# Reading a Helical Interface on TPS69, Replacement by Replacement

Trp6 of the target is a broad, flat aromatic side chain on a helix, and the residues around it set the character of the site. Leu9, Leu10, Met13 and Leu14 continue a greasy strip along the target; Phe39, Pro47, Met152 and Phe159 add more nonpolar surface. Charged residues sit among them: Glu16, Arg21, Lys23, Glu144 and Asp147.

The target is TPS69, a protein from the rosids, and the sequence shown may be one domain of it.

Target sequence: MLSLQWLDLLKSMLREAEWLRDKSVPTMDDYMKNGYVSFALGPIVLPTLYLVGPKLSGKVVQDPEIRHLYELMSTFGRLLNDIRSFKRESEEGKLNAVSLCIIHGGGIITEEETIKEMMSFIATKRRELLKLVLQEKGSLIPRECKDLFWKMTRVLHLFYMKDDGFTSHEMINAVNAVIEEPIVLNEL

The binder is a small protein of three helices. In its starting form, helix 1 lays Asn18 and Phe21 on the target's Trp6, helix 2 supplies most of the other contacts, and helix 3 contributes little.

Starting binder sequence: SERREKIEKAFRKLREFNKEFKDLARRVLREFVKELKKEKGIDEEEVKKIRKRADHRFDRIDLMFKILEYLAFAYLRDGDDRFDDFELLELLR

Folding the sequences together gives this model.
């Protein structure tokens, strides 16, 4: 039997297909609420939390902070993906966060300015995630578990700073870079 | 080594769930596309785009499994030294 996380992923994929079918323009909020789920990290990250630190109680696993950490990490990755794929997805008639920002902003700012603002927003989400990872007071979630979200964010950042973003060879190199070599941010 | 075996077993189980998920999702999407053809008259190019996006999503899921499995083993090997990364907050600005 599939978990609710896997079913939510399936539902989110169908929602995107419905938007394509209907040629509808969702709000940015609706797009992103669906989009961080459809980026597909949830069903994978949560089981991994049981593997990378002390044993977790059901209370800790159900803590809203895990959902918040997941949302931040997944929003970060989804937005980078949308920036990388913007030209292709625009040509294919697919919705994309860049396109939606332009549409909902009334076309006042350029694509270049939109992407620049989105990159600033992404950096804010990355900093927000790191603050939660480092927070001890008021958090039930062990630091080792929160580190998983941060390490994944670092891999995603390095990965999307490449032109392709998702080839198998570049993925292996990005993971090795996070594990074996320090990230030089000016070169990312 | 007992921890390593637990990680290996857990990821085998997760990959089994992933395979079951992909099979289920493909079946559900086929039925969804059949209904779209009947009711909305979508053309075969739109059907191809829906299928291709699902397949790209499945490839992303597979890749994320590899990343997370690798990180879990790296975490096991390296221990808890991640907070030498406090400087990264400043550098990410």

All structures and outcomes here are computed, not measured, so real experiments could show different binding. Each step tests one set of replacements on the current lead, the best-ranked design so far.

## 1. p.Ala74Ser + p.Arg82Ser + p.Glu87Gly

What happens when binder residues 74 (helix 2), 82 (a loop) and 87 (helix 3) all become small?

The trio is predicted to be advantageous, and it becomes the current lead. The contacts do not explain why. Ala74 and Glu87 have no steady target contact before or after, and Arg82 gives up its packing on the target's Asp147. The pose also shifts, costing the binder's Arg60 and Leu63 their packing on Phe166, and Tyr70 its packing on Ile179. No single replacement can take the credit.

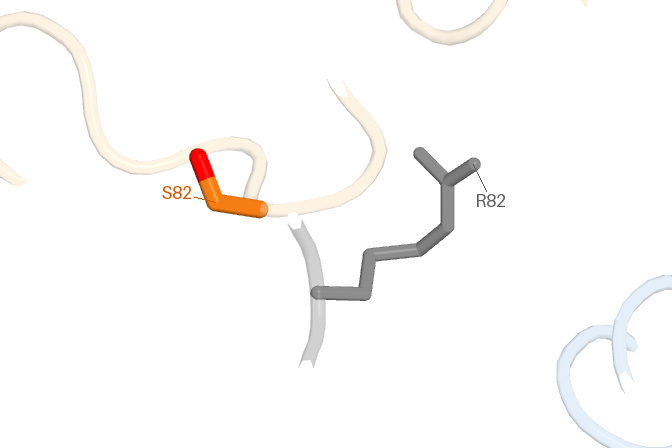
Close-up of p.Arg82Ser, old side chain gray and new one orange, with the old binder laid onto the new pose and no target residue (blue) close enough to be drawn. Only one of the repeated predictions is pictured each time, with dashes for its possible hydrogen bonds; the text follows the consensus of the predictions, so the two can differ.

## 2. p.Leu14Tyr + p.Arg60Pro

Can helix 1 take a tyrosine at position 14 while helix 2 takes a proline at position 60?

By the model, this pair is much less likely to bind, and the current lead stays. Leu14 had packed on the target's Pro47, while Arg60 had packed on Phe39 and hydrogen-bonded to its backbone. With both replaced, the model finds no placement it trusts, so there are no new contacts to read. Proline fits poorly inside a helix, which may contribute, but the two changes are not separated here.

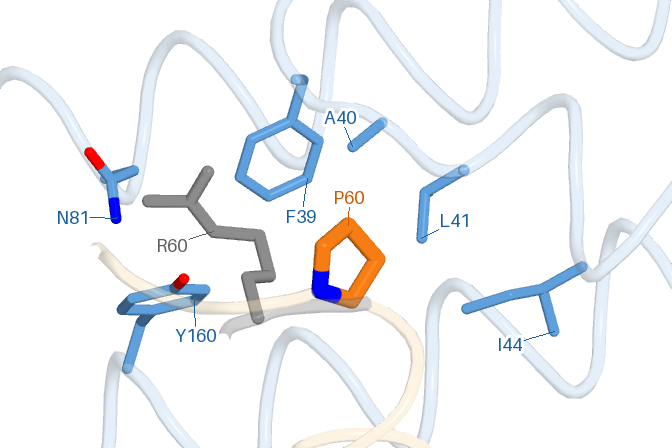
Close-up of p.Arg60Pro, with target residues Phe39, Ala40, Leu41, Ile44, Asn81 and Tyr160.

## 3. p.Leu14Glu + p.Glu39Tyr + p.Glu46Phe

What if position 14 becomes acidic while two glutamates, 39 in helix 1 and 46 in helix 2, become aromatic?

The triple replacement scores far below the current lead, which is kept. Before the change, Leu14 packs on the target's Pro47, Glu39 forms a salt bridge with Arg21, and Glu46 forms one with Lys23. Afterward the predicted pose is too uncertain to interpret. Losing two charge pairs and a greasy contact could plausibly hurt, but the shares of the three cannot be told apart.

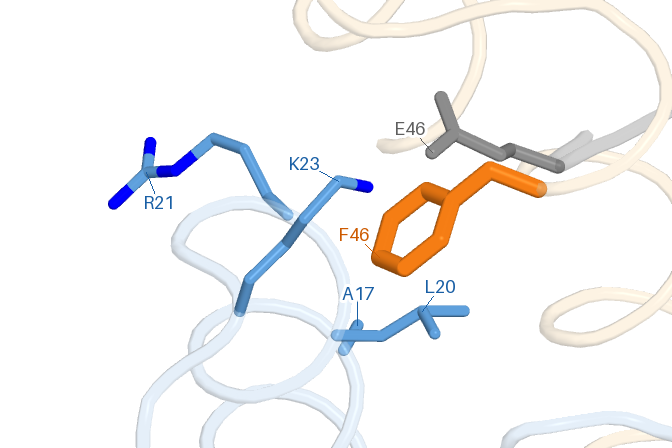
Close-up of p.Glu46Phe laid onto the earlier design's pose, with target residues Ala17, Leu20, Arg21 and Lys23.

## 4. p.Arg60Asp

How does the interface respond when the long, positive Arg60 of helix 2 becomes a short, negative aspartate?

Computed binding goes up, and Asp60 joins the current lead. Arg60 had packed on the target's Phe39 and hydrogen-bonded to its backbone; Asp60 hydrogen-bonds to Asn81 instead. A short polar side chain probably suits that polar neighbor. Elsewhere, the binder's Phe17 gains packing on Met1 and Arg53 gains a salt bridge with Glu16, although Arg53 also comes close to the like-charged Arg78.

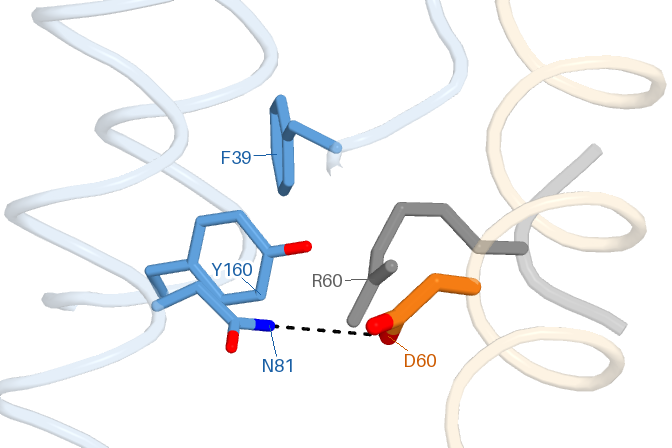
Close-up of p.Arg60Asp, with target residues Phe39, Asn81 and Tyr160.

## 5. p.Leu36Met

Does it matter whether position 36, in helix 1, carries leucine or the more flexible methionine?

Methionine is superior by the score, and the current lead now carries Met36. Yet the local contact reads the same: both side chains pack on the target's Arg21. Other contacts are lost, namely Phe17 on Met1, a hydrogen bond from Glu20 to the backbone of Met1, and His56 on Arg88. The contacts therefore leave the gain unexplained.

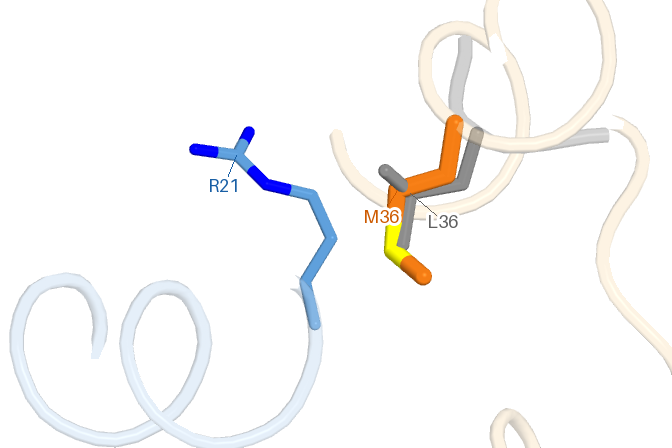
Close-up of p.Leu36Met, with target residue Arg21.

## 6. p.Leu14Asp

What does a single acidic replacement do at position 14 of helix 1?

It is predicted to be severely damaging, and Leu14 stays in the current lead. The leucine packs on the target's Pro47; with aspartate, the model no longer settles on a dependable pose. Aspartate is charged and prefers water, so it is likely a poor partner for this nonpolar patch. Here the replacement stands alone, so the drop belongs to position 14.

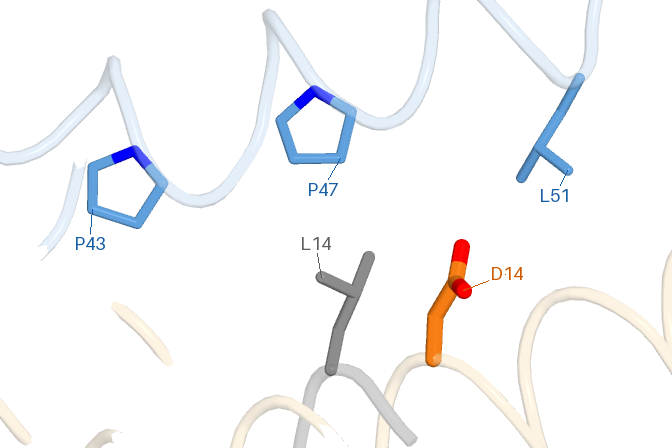
Close-up of p.Leu14Asp, with target residues Pro43, Pro47 and Leu51.

## 7. p.Phe21Tyr

Phenylalanine and tyrosine differ by one hydroxyl group. Is that enough to matter at position 21 of helix 1?

By the model, the tyrosine version is far less likely to bind, so the current lead keeps Phe21. That phenylalanine packs on five target residues: Leu2, Trp6, Leu9, Leu10 and Met13. The tyrosine version yields no reliable pose, so its own contacts cannot be described. The likeliest reason is that the added polar group is unwelcome among such nonpolar neighbors.

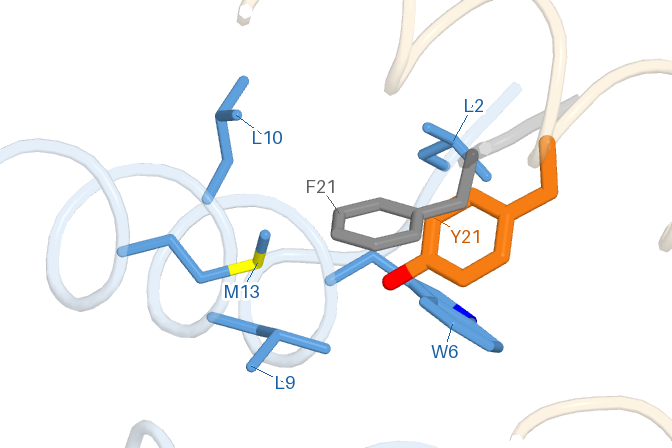
Close-up of p.Phe21Tyr laid onto the earlier design's pose, with target residues Leu2, Trp6, Leu9, Leu10 and Met13.

## 8. p.Met64Tyr + p.Asp78Lys

What follows if Met64 of helix 2 becomes an aromatic tyrosine and Asp78, in a loop, turns from negative to positive?

The pair scores above the current lead and replaces it. Met64 packs on the target's Phe39, Leu41 and Leu156; Tyr64 keeps all three and adds Ala40 and Met152. Its larger ring probably covers more of this surface. Residue 78 has no steady target contact in either form. The binder's Arg57 also gains packing on Phe39, while Ile61 loses Leu9. Tyr64 offers the visible explanation, but the two replacements are never tested apart.

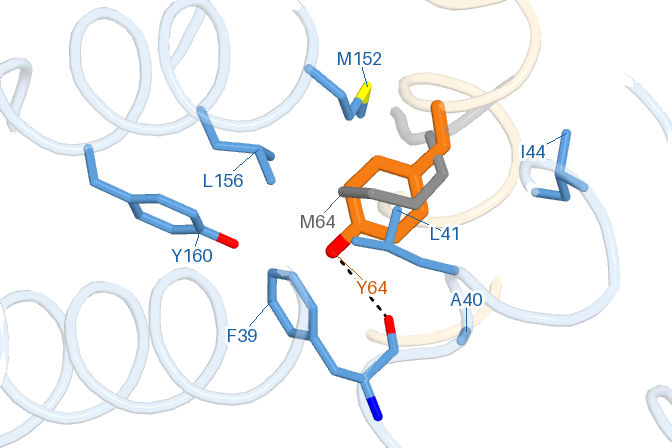
Close-up of p.Met64Tyr, with target residues Phe39, Ala40, Leu41, Ile44, Met152, Leu156 and Tyr160.

## 9. p.Asp80Asn

Does removing the negative charge of loop residue 80 change anything?

The replacement is predicted to be tolerated, with the score about level, and the current lead is unchanged. Neither Asp80 nor Asn80 makes a steady contact with the target, which fits the flat result. A few contacts appear elsewhere: the binder's Arg3 hydrogen-bonds to the backbone of Leu51, and Leu88 and Leu89 pack on Ile172. They bring no clear predicted benefit.

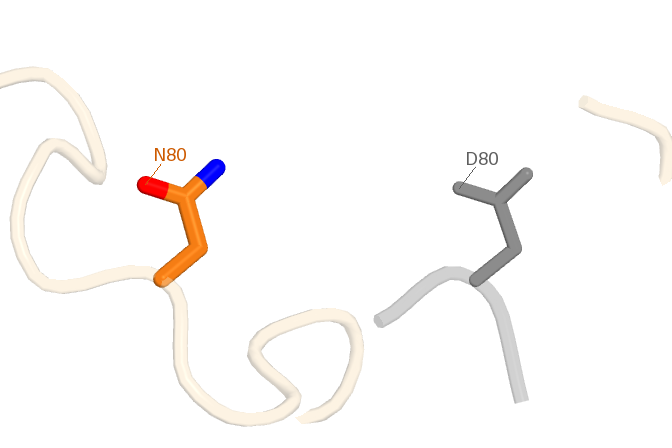
Close-up of p.Asp80Asn, with the old binder laid onto the new pose and no target residue close enough to be drawn.

## 10. p.Arg57Leu

Can a plain greasy leucine stand in for Arg57, in helix 2?

By the score it is neither superior nor inferior, and the current lead keeps its arginine. Arg57 packs on the target's Met13, Ser38 and Phe39 and hydrogen-bonds to the backbone of Ser38, but it also sits near the like-charged Arg78. Leu57 keeps only the packing on Met13. Relief from the charge clash may offset the lost contacts.

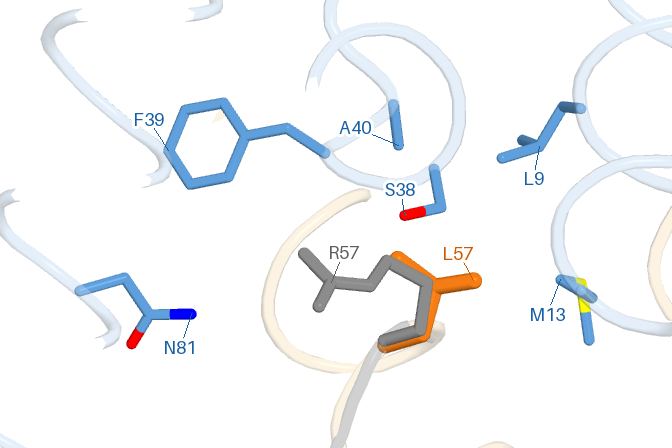
Close-up of p.Arg57Leu, with target residues Leu9, Met13, Ser38, Phe39, Ala40 and Asn81.

## 11. p.Leu92Phe

Could a larger aromatic side chain at position 92, near the end of helix 3, reach the target?

It does reach, yet computed binding stays about where it was, and the current lead stands. Leu92 has no steady target contact. Phe92 packs on the target's Met171 and Ile172, and its backbone hydrogen-bonds to Ser168. The contacts alone do not say why these additions earn nothing.

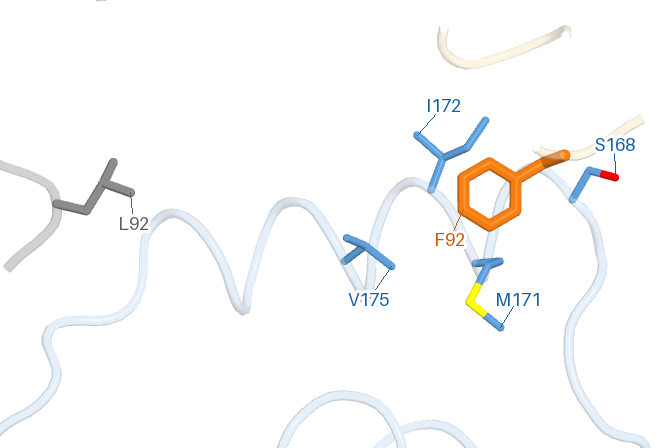
Close-up of p.Leu92Phe, with the old binder laid onto the new pose and target residues Ser168, Met171, Ile172 and Val175.

## 12. p.Phe21Gln + p.Leu76Ala + p.Asp80Asn

What if position 21 becomes polar glutamine, while Leu76 of helix 2 shrinks to alanine and loop residue 80 becomes asparagine?

The combination is inferior by the score, and the current lead is retained. Phe21's packing on the target's Leu9, Leu10 and Met13 disappears. Gln21 still packs on Leu2 and Trp6 and hydrogen-bonds to Ser3 and to the backbones of Met1 and Ser3. Those polar contacts probably do not repay the lost greasy ones. Residues 76 and 80 touch nothing steadily, and Asn80 alone is neutral, but Ala76 is not tested separately and the pose shifts.

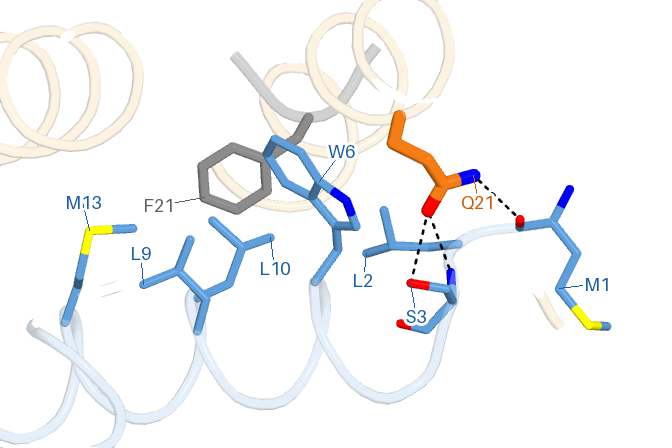
Close-up of p.Phe21Gln, with target residues Met1, Leu2, Ser3, Trp6, Leu9, Leu10 and Met13.

## 13. p.Ala54Ile + p.His56Asp + p.Ile67Met

How does helix 2 fare with a bulkier residue 54, an acidic residue 56 and a more flexible residue 67?

Together they are predicted to be damaging, and the current lead remains. Locally, little looks bad: Ile54 packs on the target's Met13, where Ala54 made only slight contact, and Met67 adds Leu156 and Phe159 to the contacts of Ile67. Asp56 loses a faint contact with Arg88 and Lys94. Farther off, the binder's Phe21 loses Leu9 and Leu10, which may matter more. The cause cannot be pinned on any one replacement.

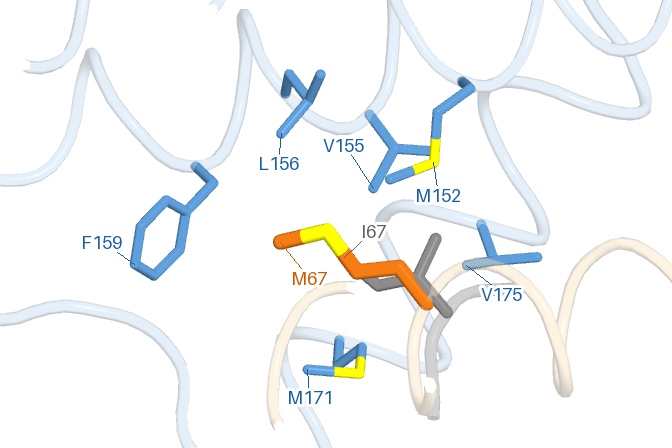
Close-up of p.Ile67Met, with target residues Met152, Val155, Leu156, Phe159, Met171 and Val175.

## 14. p.Phe32Tyr + p.Asp80Asn

Does Phe32, in helix 1, accept a hydroxyl group when asparagine is also placed at position 80?

The pair scores far below the current lead, which does not change. Phe32 packs on the target's Leu14, Ala17, Glu18 and Arg21; Tyr32 keeps Leu14 and Glu18 and adds a hydrogen bond to Glu18. Phe21 again loses Leu9 and Leu10. Since Asn80 alone is neutral, Tyr32 is the likelier source of the drop, perhaps because its polar group disturbs a mostly greasy contact.

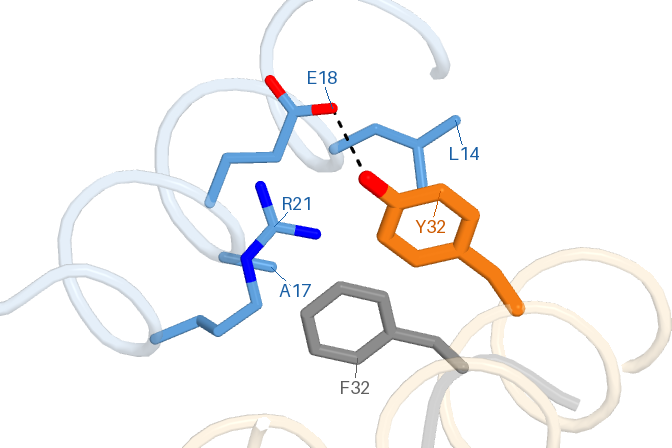
Close-up of p.Phe32Tyr, with target residues Leu14, Ala17, Glu18 and Arg21.

## 15. p.Tyr75Lys

What if Tyr75, in helix 2, gives up its ring for a long, positive side chain?

The change is predicted to be tolerated, leaving the current lead in place. Tyr75 packs on the target's Val52 and Glu144 and hydrogen-bonds to the backbone of Glu144; Lys75 packs only on Val52. The pose shifts, and the binder's Glu46 and Arg53 gain packing on Lys23, Glu16 and Glu92, which may balance the loss.

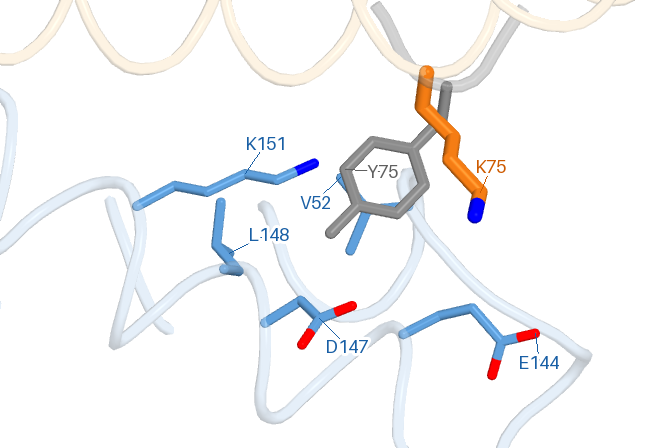
Close-up of p.Tyr75Lys, with target residues Val52, Glu144, Asp147, Leu148 and Lys151.

## 16. p.Arg53Phe

Can an aromatic side chain replace the charged Arg53 of helix 2?

Computed binding barely moves, and the current lead holds. Arg53 forms salt bridges with the target's Glu16 and Glu89 but lies near the like-charged Arg78. Phe53 packs on Met13, Glu16 and Lys94 instead. The new packing, with the repulsion gone, plausibly makes up for the lost charge pairs.

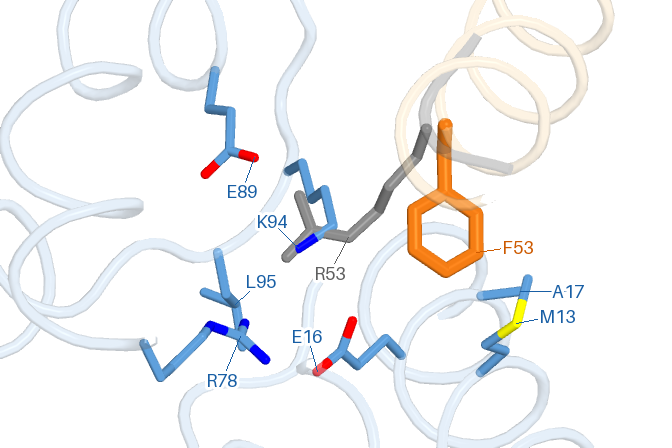
Close-up of p.Arg53Phe, with target residues Met13, Glu16, Ala17, Arg78, Glu89, Lys94 and Leu95.

## The design that stands

The overall best is the lead from step 8. It carries p.Leu36Met + p.Arg60Asp + p.Met64Tyr + p.Ala74Ser + p.Asp78Lys + p.Arg82Ser + p.Glu87Gly, and it is predicted to be far superior to the starting design.

Final binder sequence: SERREKIEKAFRKLREFNKEFKDLARRVLREFVKEMKKEKGIDEEEVKKIRKRADHRFDDIDLYFKILEYLAFSYLRKGDDSFDDFGLLELLR

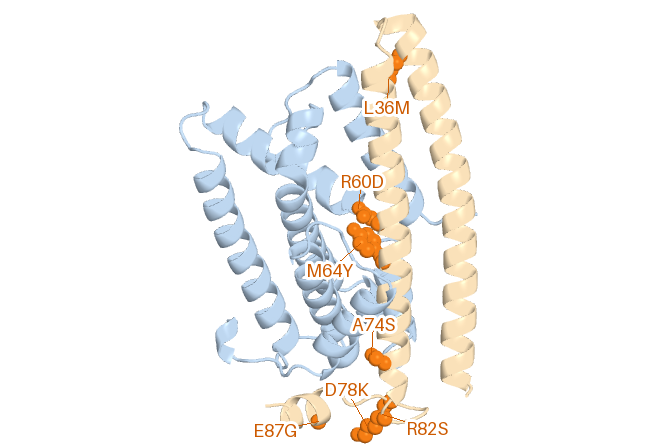
The whole final complex, target pale blue and binder pale orange, with the side chains that differ from the start shown as orange spheres.

## What this target wants from a binder

The predictions favor a greasy helix 1 against the target's first helix. Position 14 wants a nonpolar side chain beside Pro47: aspartate alone is strongly damaging, and the sets containing tyrosine or glutamate fare just as badly. Position 21 wants phenylalanine over Trp6, Leu9, Leu10 and Met13. Tyrosine alone is strongly damaging there, and glutamine does poorly in company. Position 32 also appears to want phenylalanine, with slightly less certainty because its tyrosine arrived with a second replacement.

In helix 2, aspartate is favored at position 60, near Asn81. Tyrosine at position 64 looks promising across Phe39, Leu41 and Met152, though it shares its gain with Lys78. Positions 53, 57 and 75 are forgiving: arginine or phenylalanine, arginine or leucine, and tyrosine or lysine score about alike.

What the predictions advise against is polarity at the greasy positions of helix 1, even a single hydroxyl. They also caution against counting contacts as if each were a gain. Phe92 adds several without a predicted benefit, while Met36 is favored with no new contact of its own.